Researcher: The target is a DUF86 domain-containing protein from Bacteroidales: MSYNKELAINILKQIEKAILLIQNRTLEIHSASDFLTNPDNVEKLDAACMQFIAIGESLKGLDKVTNKELLSTDSNIPWSRIMGLRDIIAHHYFDIDAEEIWWIIENELEPLLKAVQAFIHKLSL

The starting antibody Fv, numbered sequentially along each chain, is: VH: QVQLVQSGAEVKKPGASVKVSCKAFGYNVVDYAIHWVRQAPGQGLEWVGWIAFGNGNTRYAQKFQGRVTMTRDTSISTAYMELSRLRSDDTAVYYCARGATEYRLRAFGYWGQGTMVTVSS VL: DIQMTQSPSSVSASVGDRVTIACQASQSVIKRLNWYQQRPGKAPQLLIYKASNLQSGVPSRFSGSGSGTDFTLTINSLQPEDFATYYCQQSLDAPLTFGGGTKLEIK

Predicted complex (target, then binder):
Amino acid sequence: MSYNKELAINILKQIEKAILLIQNRTLEIHSASDFLTNPDNVEKLDAACMQFIAIGESLKGLDKVTNKELLSTDSNIPWSRIMGLRDIIAHHYFDIDAEEIWWIIENELEPLLKAVQAFIHKLSL
Amino acid sequence: QVQLVQSGAEVKKPGASVKVSCKAFGYNVVDYAIHWVRQAPGQGLEWVGWIAFGNGNTRYAQKFQGRVTMTRDTSISTAYMELSRLRSDDTAVYYCARGATEYRLRAFGYWGQGTMVTVSS
Amino acid sequence: DIQMTQSPSSVSASVGDRVTIACQASQSVIKRLNWYQQRPGKAPQLLIYKASNLQSGVPSRFSGSGSGTDFTLTINSLQPEDFATYYCQQSLDAPLTFGGGTKLEIK
């Protein structure tokens, strides 16, 4: 099945950049309560949420560009849940679950980064 | 329907190890963690730890650090908890649990039936 | 680690009574406080998540309130099936810790 590989790679690189920004900005965060108990760290929570919205939108676009054939090749990543973060954050801005954001940063973000990088490599061959 | 089904009861001697399984049905396991919670006879609930299905990351309560190992096999939607160097005070029902839909990671909306582990000499 | 203290450890009440159960955290958990019911020989069941949100299928006679360190579970008009043990649990930070439980017994 053919699709626009150049466009898919560009979307993947935008996602990669967003992931790296979250990781760099949250280096000193070690718990969900760190996000909630320090005004400077609340700002980092807000920034991370903005990047997760962008990642979710970009993943939806990538699925569309690739006819849902790329992301499904990695079943270890919770693609549907990550795509759904946009809607959760947008609808619950003043009641954001910091512990869910921290869970993703702590446990899911590095696997997501590696998957995105592997897709870039695969499509560049 | 979301369902967690655990392995059967175990009887062990002090110093042995036990491995309890928890098979998940009715949802995509990489979207959730599996938590383990135990309850000694006549006692309260005690959180043992979690495992994230996506990457296998674990977090253990300090009390169990060094004696517990949690693993998972995503191909059969199954989580495992192994507790080593068993003592008589490890006698408990061991539950696996998954988060509720509305608060999915940290409020336990779905529980396995429990696995009784008895440690006796 | 965040310690959770429940009071009372047991309470006797009659069908139709109103009962309150208290839970105190050793430090603020904001609203990350959940309540469970456990009937004898059964797994716990989630009643309330994030202090005051009623889990689907839970009767409206159950309610939760509080924030910070002090939380309350209230049961209005007790029914025979409500005689069980109740646990609070904080969900802000790992390790996720439970209170010691409150046994609700028929008078």

How does it sit?

Modeller: Every structure and binding effect here is predicted, not measured. I label antibody residues heavy or light; all others are the target's. Heavy A33, heavy W50, heavy A52 and heavy L105 gather around W103, on a target helix. Basic antibody side chains pair with D97, E99, E100 and E106, while the light chain also reaches S33 and L36.

Researcher: Heavy W50 rests on W103, and light R32 forms a salt bridge with E99. Where does heavy W50F + light R32W stand against the start?

Modeller: Far behind in predicted binding, with no reliable placement. A smaller ring against W103 or a bulky, uncharged one beside E99 could be responsible.

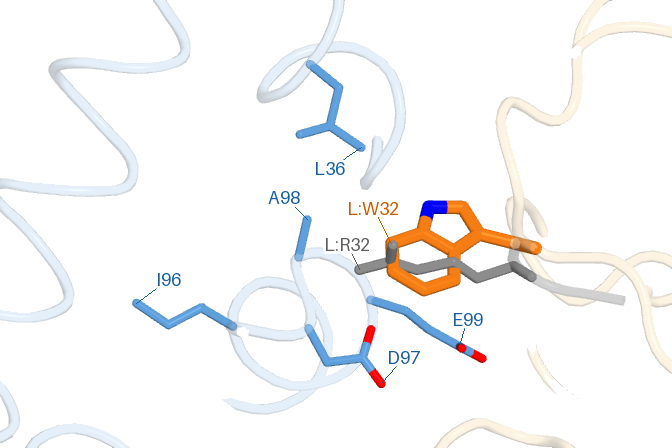
Light R32W is shown near target L36 and E99, with the old side chain gray, the new orange and target residues blue. Here and below, any dashes link polar atoms that lie close in one sampled model; the discussion ignores those that don't recur across predictions.

Researcher: Heavy V30 touches N76 and P78; heavy L105 touches E100 and W103. Heavy V30I + heavy L105P would impair recognition. True?

Modeller: True, predicted recognition falls sharply, and no clear pose emerges. Proline may distort CDR-H3, though its effect isn't isolated.

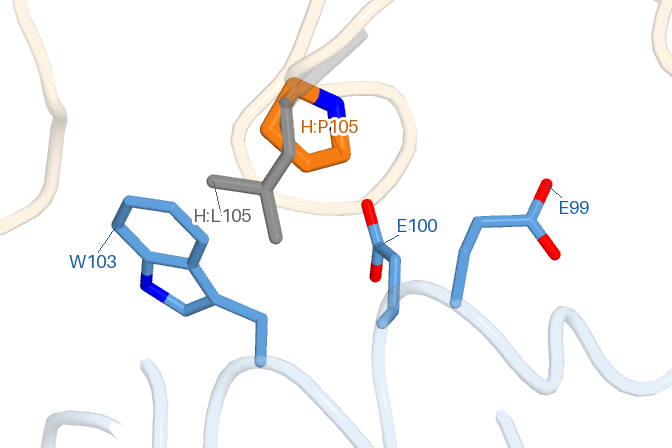
Heavy L105P is overlaid on the parent's pose near target E99, E100 and W103.

Researcher: Heavy A52 meets W103 and N107, heavy Y103 and light R32 contact E99, and light D93 hydrogen-bonds to S33. Does heavy A52W + heavy Y103H + light R32Y + light D93I gain or lose affinity?

Modeller: It is expected to lose a great deal, and its position is uncertain. Tryptophan may crowd W103, while isoleucine's side chain cannot hydrogen-bond.

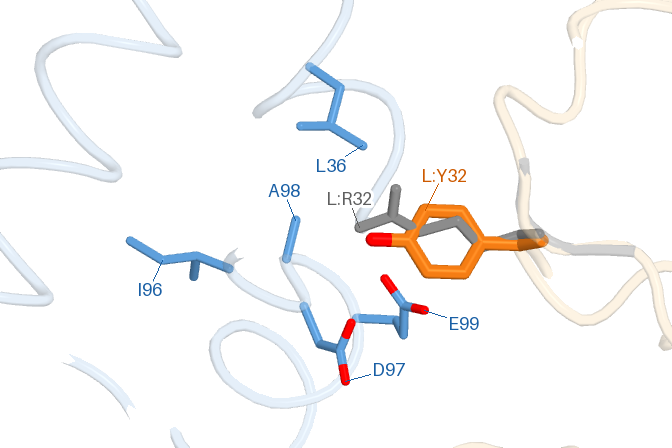
Light R32Y is overlaid on the parent's pose near target L36, D97 and E99.

Researcher: Heavy N55 hydrogen-bonds to the N107 backbone and touches P111; light I30 lies against L36. How would heavy N55S + light I30Y alter engagement?

Modeller: It strengthens modelled engagement, and this mutant becomes the parent sequence. Serine keeps asparagine's contacts, and heavy N57 settles against N107. Tyrosine still touches L36 and adds a hydrogen bond to its backbone, a plausible source of the gain.

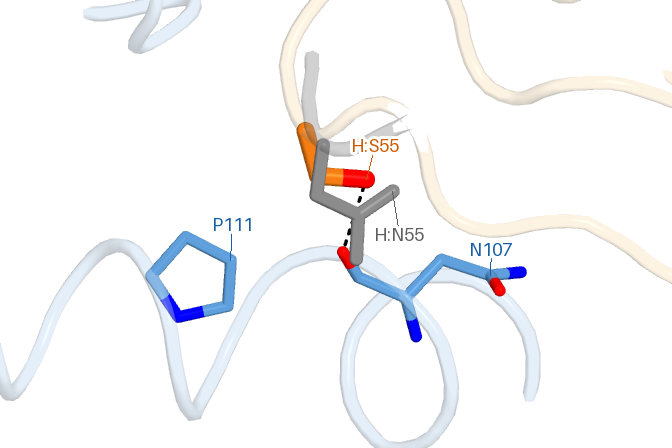
Heavy N55S is shown with target N107 and P111.

Researcher: Heavy Y103 hydrogen-bonds to E99, which heavy R106 also touches. Does heavy Y103F + heavy R106T improve complementarity?

Modeller: No, predicted binding is much worse, with no dependable pose. Losing the hydroxyl, or the positive charge beside an acidic patch, may explain it.

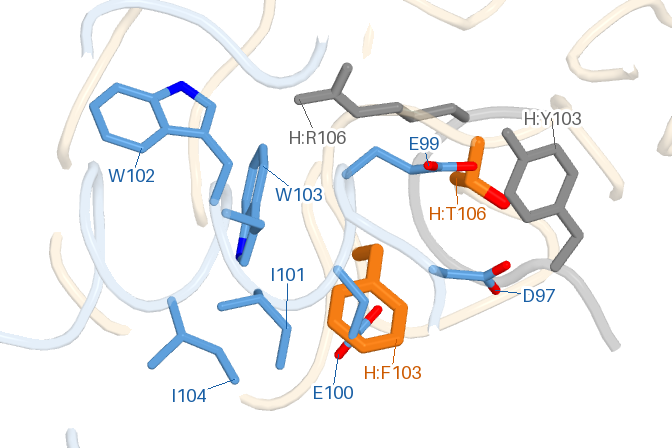
Heavy Y103F + heavy R106T is overlaid on the parent's pose near target E99 and E100.

Researcher: Heavy S55 contacts N107 and P111, and heavy R106 leans on E99. Where does heavy S55E + heavy R106H stand against the parent sequence?

Modeller: Far behind, by prediction, and its contacts are unclear. Both changes make the antibody more negative, which probably suits this acidic surface poorly.

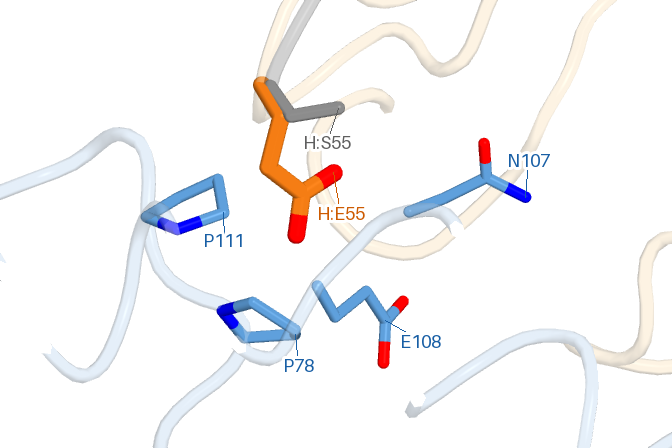
Heavy S55E is overlaid on the parent's pose near target N107, E108 and P111.

Researcher: Heavy W50 meets W103, heavy S55 meets N107 and P111, and heavy Y103 and heavy R106 meet E99. Heavy W50L + heavy S55F + heavy Y103M + heavy R106K would impair recognition. True?

Modeller: True, severely so in the model. Leucine still touches W103, phenylalanine spreads across P78, P111 and their neighbours, methionine reaches I88 and E100, and lysine pairs with D97. But serine's hydrogen bond disappears, heavy V30 leaves N76 and P78, and heavy R104 loses its E100 salt bridge. The new contacts apparently cannot compensate.

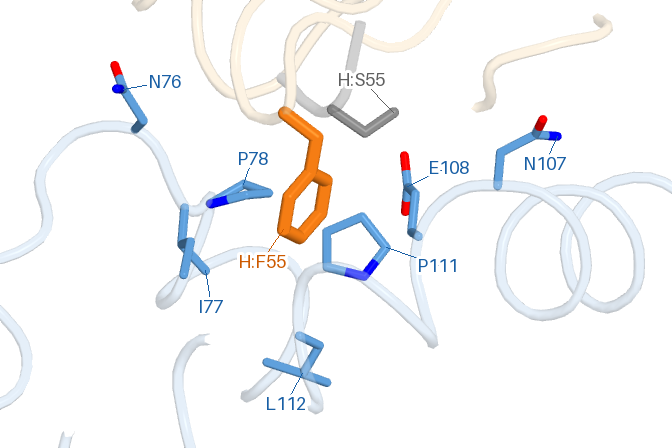
Heavy S55F is shown with target I77, P78, E108, P111 and L112.

Researcher: Heavy D31 only grazes P78 and R81, as heavy G54 does N76. Is heavy D31W + heavy G54E likely to gain or lose affinity?

Modeller: A large loss is predicted, without a settled pose. Such faint original contacts don't explain it.

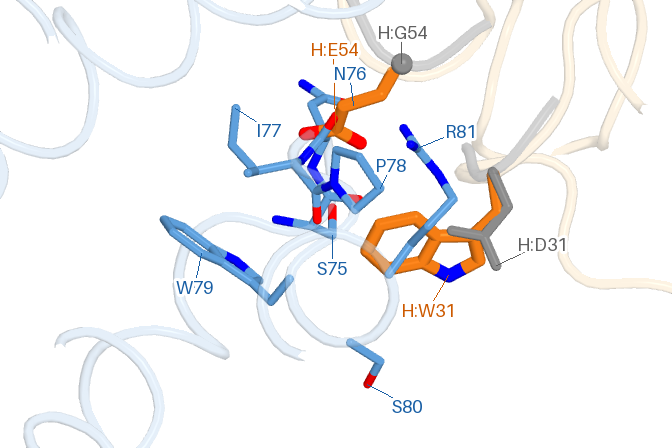
Heavy D31W + heavy G54E is overlaid on the parent's pose near target N76, P78 and R81.

Researcher: Light R32 pairs with E99, and light L92 rests on S33. What would light R32S + light L92E do to engagement?

Modeller: It greatly weakens computed engagement, leaving no trustworthy structure. Glutamate may be a poor substitute for nonpolar packing, especially with a nearby positive charge removed.

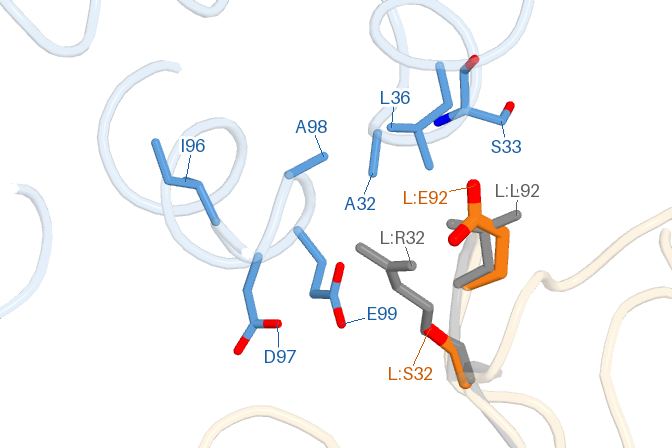
Light R32S + light L92E is overlaid on the parent's pose near target S33 and E99.

Researcher: Heavy D31 skims P78 and R81, heavy A33 touches W103, heavy R104 pairs with E100 but presses against R81, and light R32 pairs with E99. Does heavy D31R + heavy A33P + heavy R104S + light R32A improve complementarity?

Modeller: Yes, predicted binding improves, making this the parent sequence. The heavy R31 backbone hydrogen-bonds to R81, and heavy P33 meets W103. Serine and alanine give up the salt bridges, but heavy E102 now touches R81, and heavy Y103 leaves E99 to bond with the R81 and L85 backbones. Relieving repulsion at R81 may help, though no change can be credited alone.

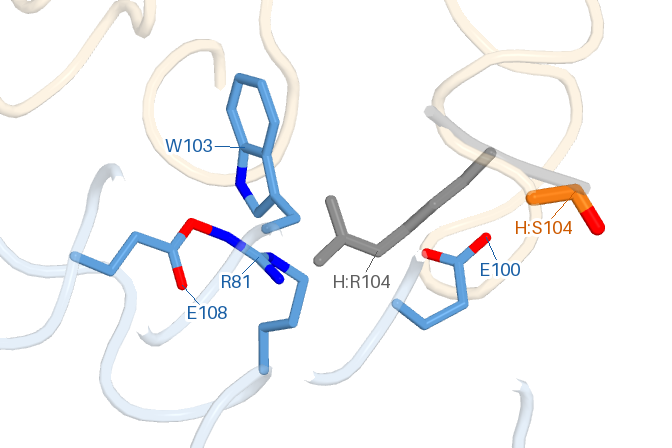
Heavy R104S is shown with target R81, E100 and W103.

Researcher: Heavy V30 lies along N76, I77 and P78, and light L92 against target A32 and S33. Where does heavy V30Q + light L92Y stand?

Modeller: Far behind the parent sequence in predicted binding, with no convincing placement. Glutamine may be too polar for its site, or tyrosine too large.

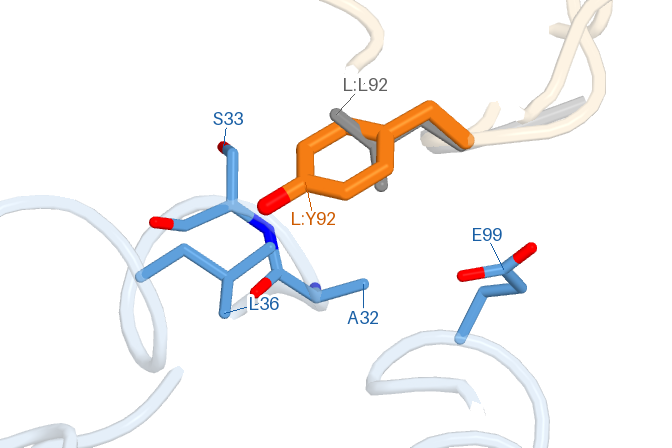
Light L92Y is overlaid on the parent's pose near target A32, S33 and L36.

Researcher: Heavy E102 touches R81, while heavy S104 hardly reaches E100. Heavy E102W + heavy S104R would impair recognition. True?

Modeller: Not true; predicted recognition stays about level, and the parent sequence is kept. Tryptophan covers R81, G84 and I88, and arginine pairs with D97. Lost hydrogen bonds from heavy S55 to N107 and heavy Y103 to R81 may offset those gains.

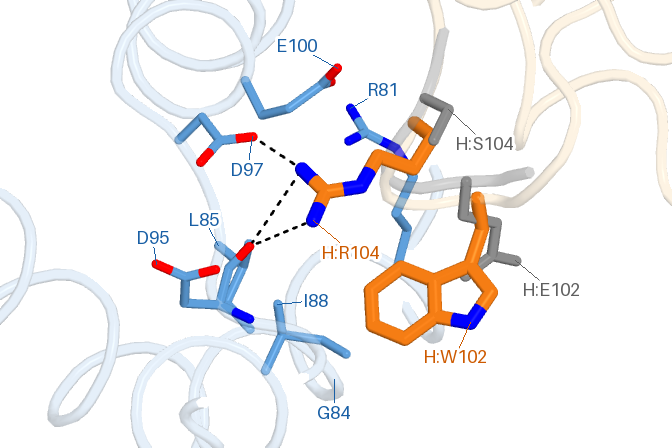
Heavy E102W + heavy S104R is shown with target R81, G84, I88 and D97.

Researcher: Heavy R31 bonds to R81 through its own backbone, and heavy A52 touches W103. Assess the affinity of heavy R31D + heavy A52V.

Modeller: A gain is expected, and this becomes the parent sequence. Aspartate keeps the backbone bond, valine reaches both W103 and N107, and light K50 pairs with E100, though heavy S55 loses its N107 bond. Valine may fill the space better, and aspartate may suit the positive R81.

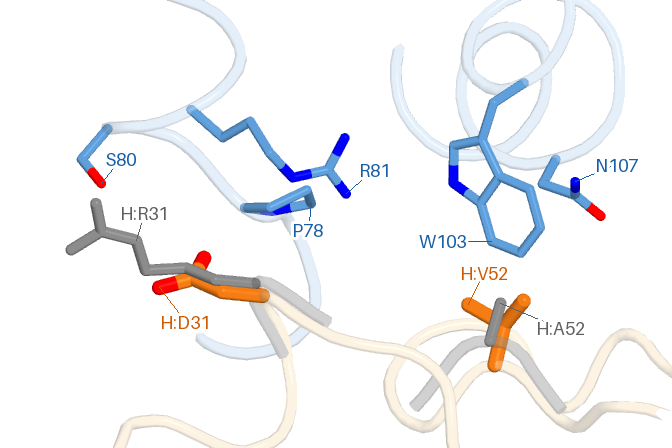
Heavy R31D + heavy A52V is shown with target R81, W103 and N107.

Researcher: Heavy V30 now just brushes S75, N76 and P78; heavy R106 bonds to the E99 backbone and pairs with E100. Does heavy V30I + heavy R106G improve the fit?

Modeller: No, modelled binding is far worse, and the pose is unresolved. Removing arginine's contacts is a likely cause, although heavy V30I also appears in an earlier poor mutant.

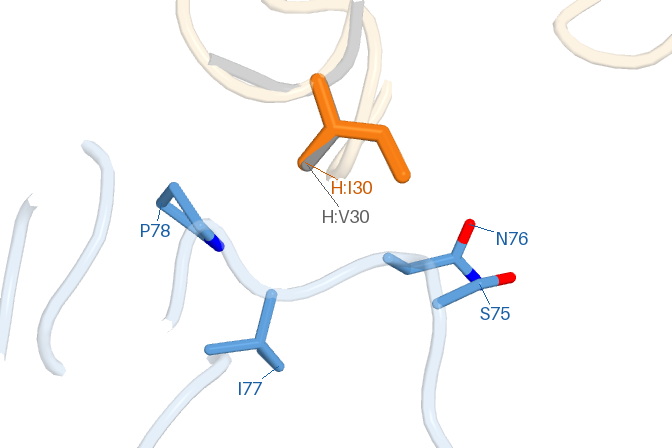
Heavy V30I is overlaid on the parent's pose near target S75, N76 and P78.

Researcher: Which design ranks highest overall?

Modeller: The one carrying heavy A33P + heavy A52V + heavy N55S + heavy R104S + light I30Y + light R32A. It has a confidently modelled interface and far better predicted binding than the start: VH: QVQLVQSGAEVKKPGASVKVSCKAFGYNVVDYPIHWVRQAPGQGLEWVGWIVFGSGNTRYAQKFQGRVTMTRDTSISTAYMELSRLRSDDTAVYYCARGATEYSLRAFGYWGQGTMVTVSS VL: DIQMTQSPSSVSASVGDRVTIACQASQSVYKALNWYQQRPGKAPQLLIYKASNLQSGVPSRFSGSGSGTDFTLTINSLQPEDFATYYCQQSLDAPLTFGGGTKLEIK

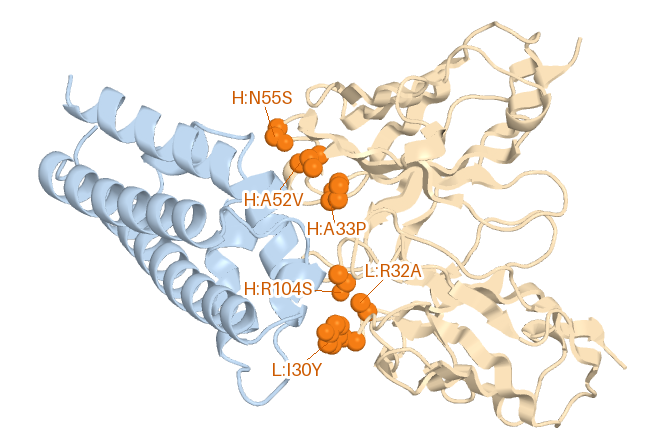
The final complex shows the target pale blue, the antibody pale orange and side chains differing from the start as orange spheres.

Researcher: What does this target want from a binder?

Modeller: The predictions favor nonpolar packing around W103, from heavy P33, heavy W50, heavy V52 and heavy L105. They favor well-placed positive charges: heavy R106 at E99 and E100, light K50 at D97 and E100, and heavy R59 at E106. Around R81 they prefer the acidic heavy D31 and heavy E102, the aromatic heavy Y103 and a small heavy S104. Along target A32, S33 and L36, light L92 supplies packing, while light Y30 and light D93 supply hydrogen bonds.

Because changes come in groups, the warnings are tentative. Avoid shrinking heavy W50, replacing heavy R106, heavy V30 or light L92, putting proline at heavy 105, or placing large rings at heavy 31, 52 or 55. Not every salt bridge needs keeping, as light R32A suggests, and extra contacts alone do not ensure better predicted binding.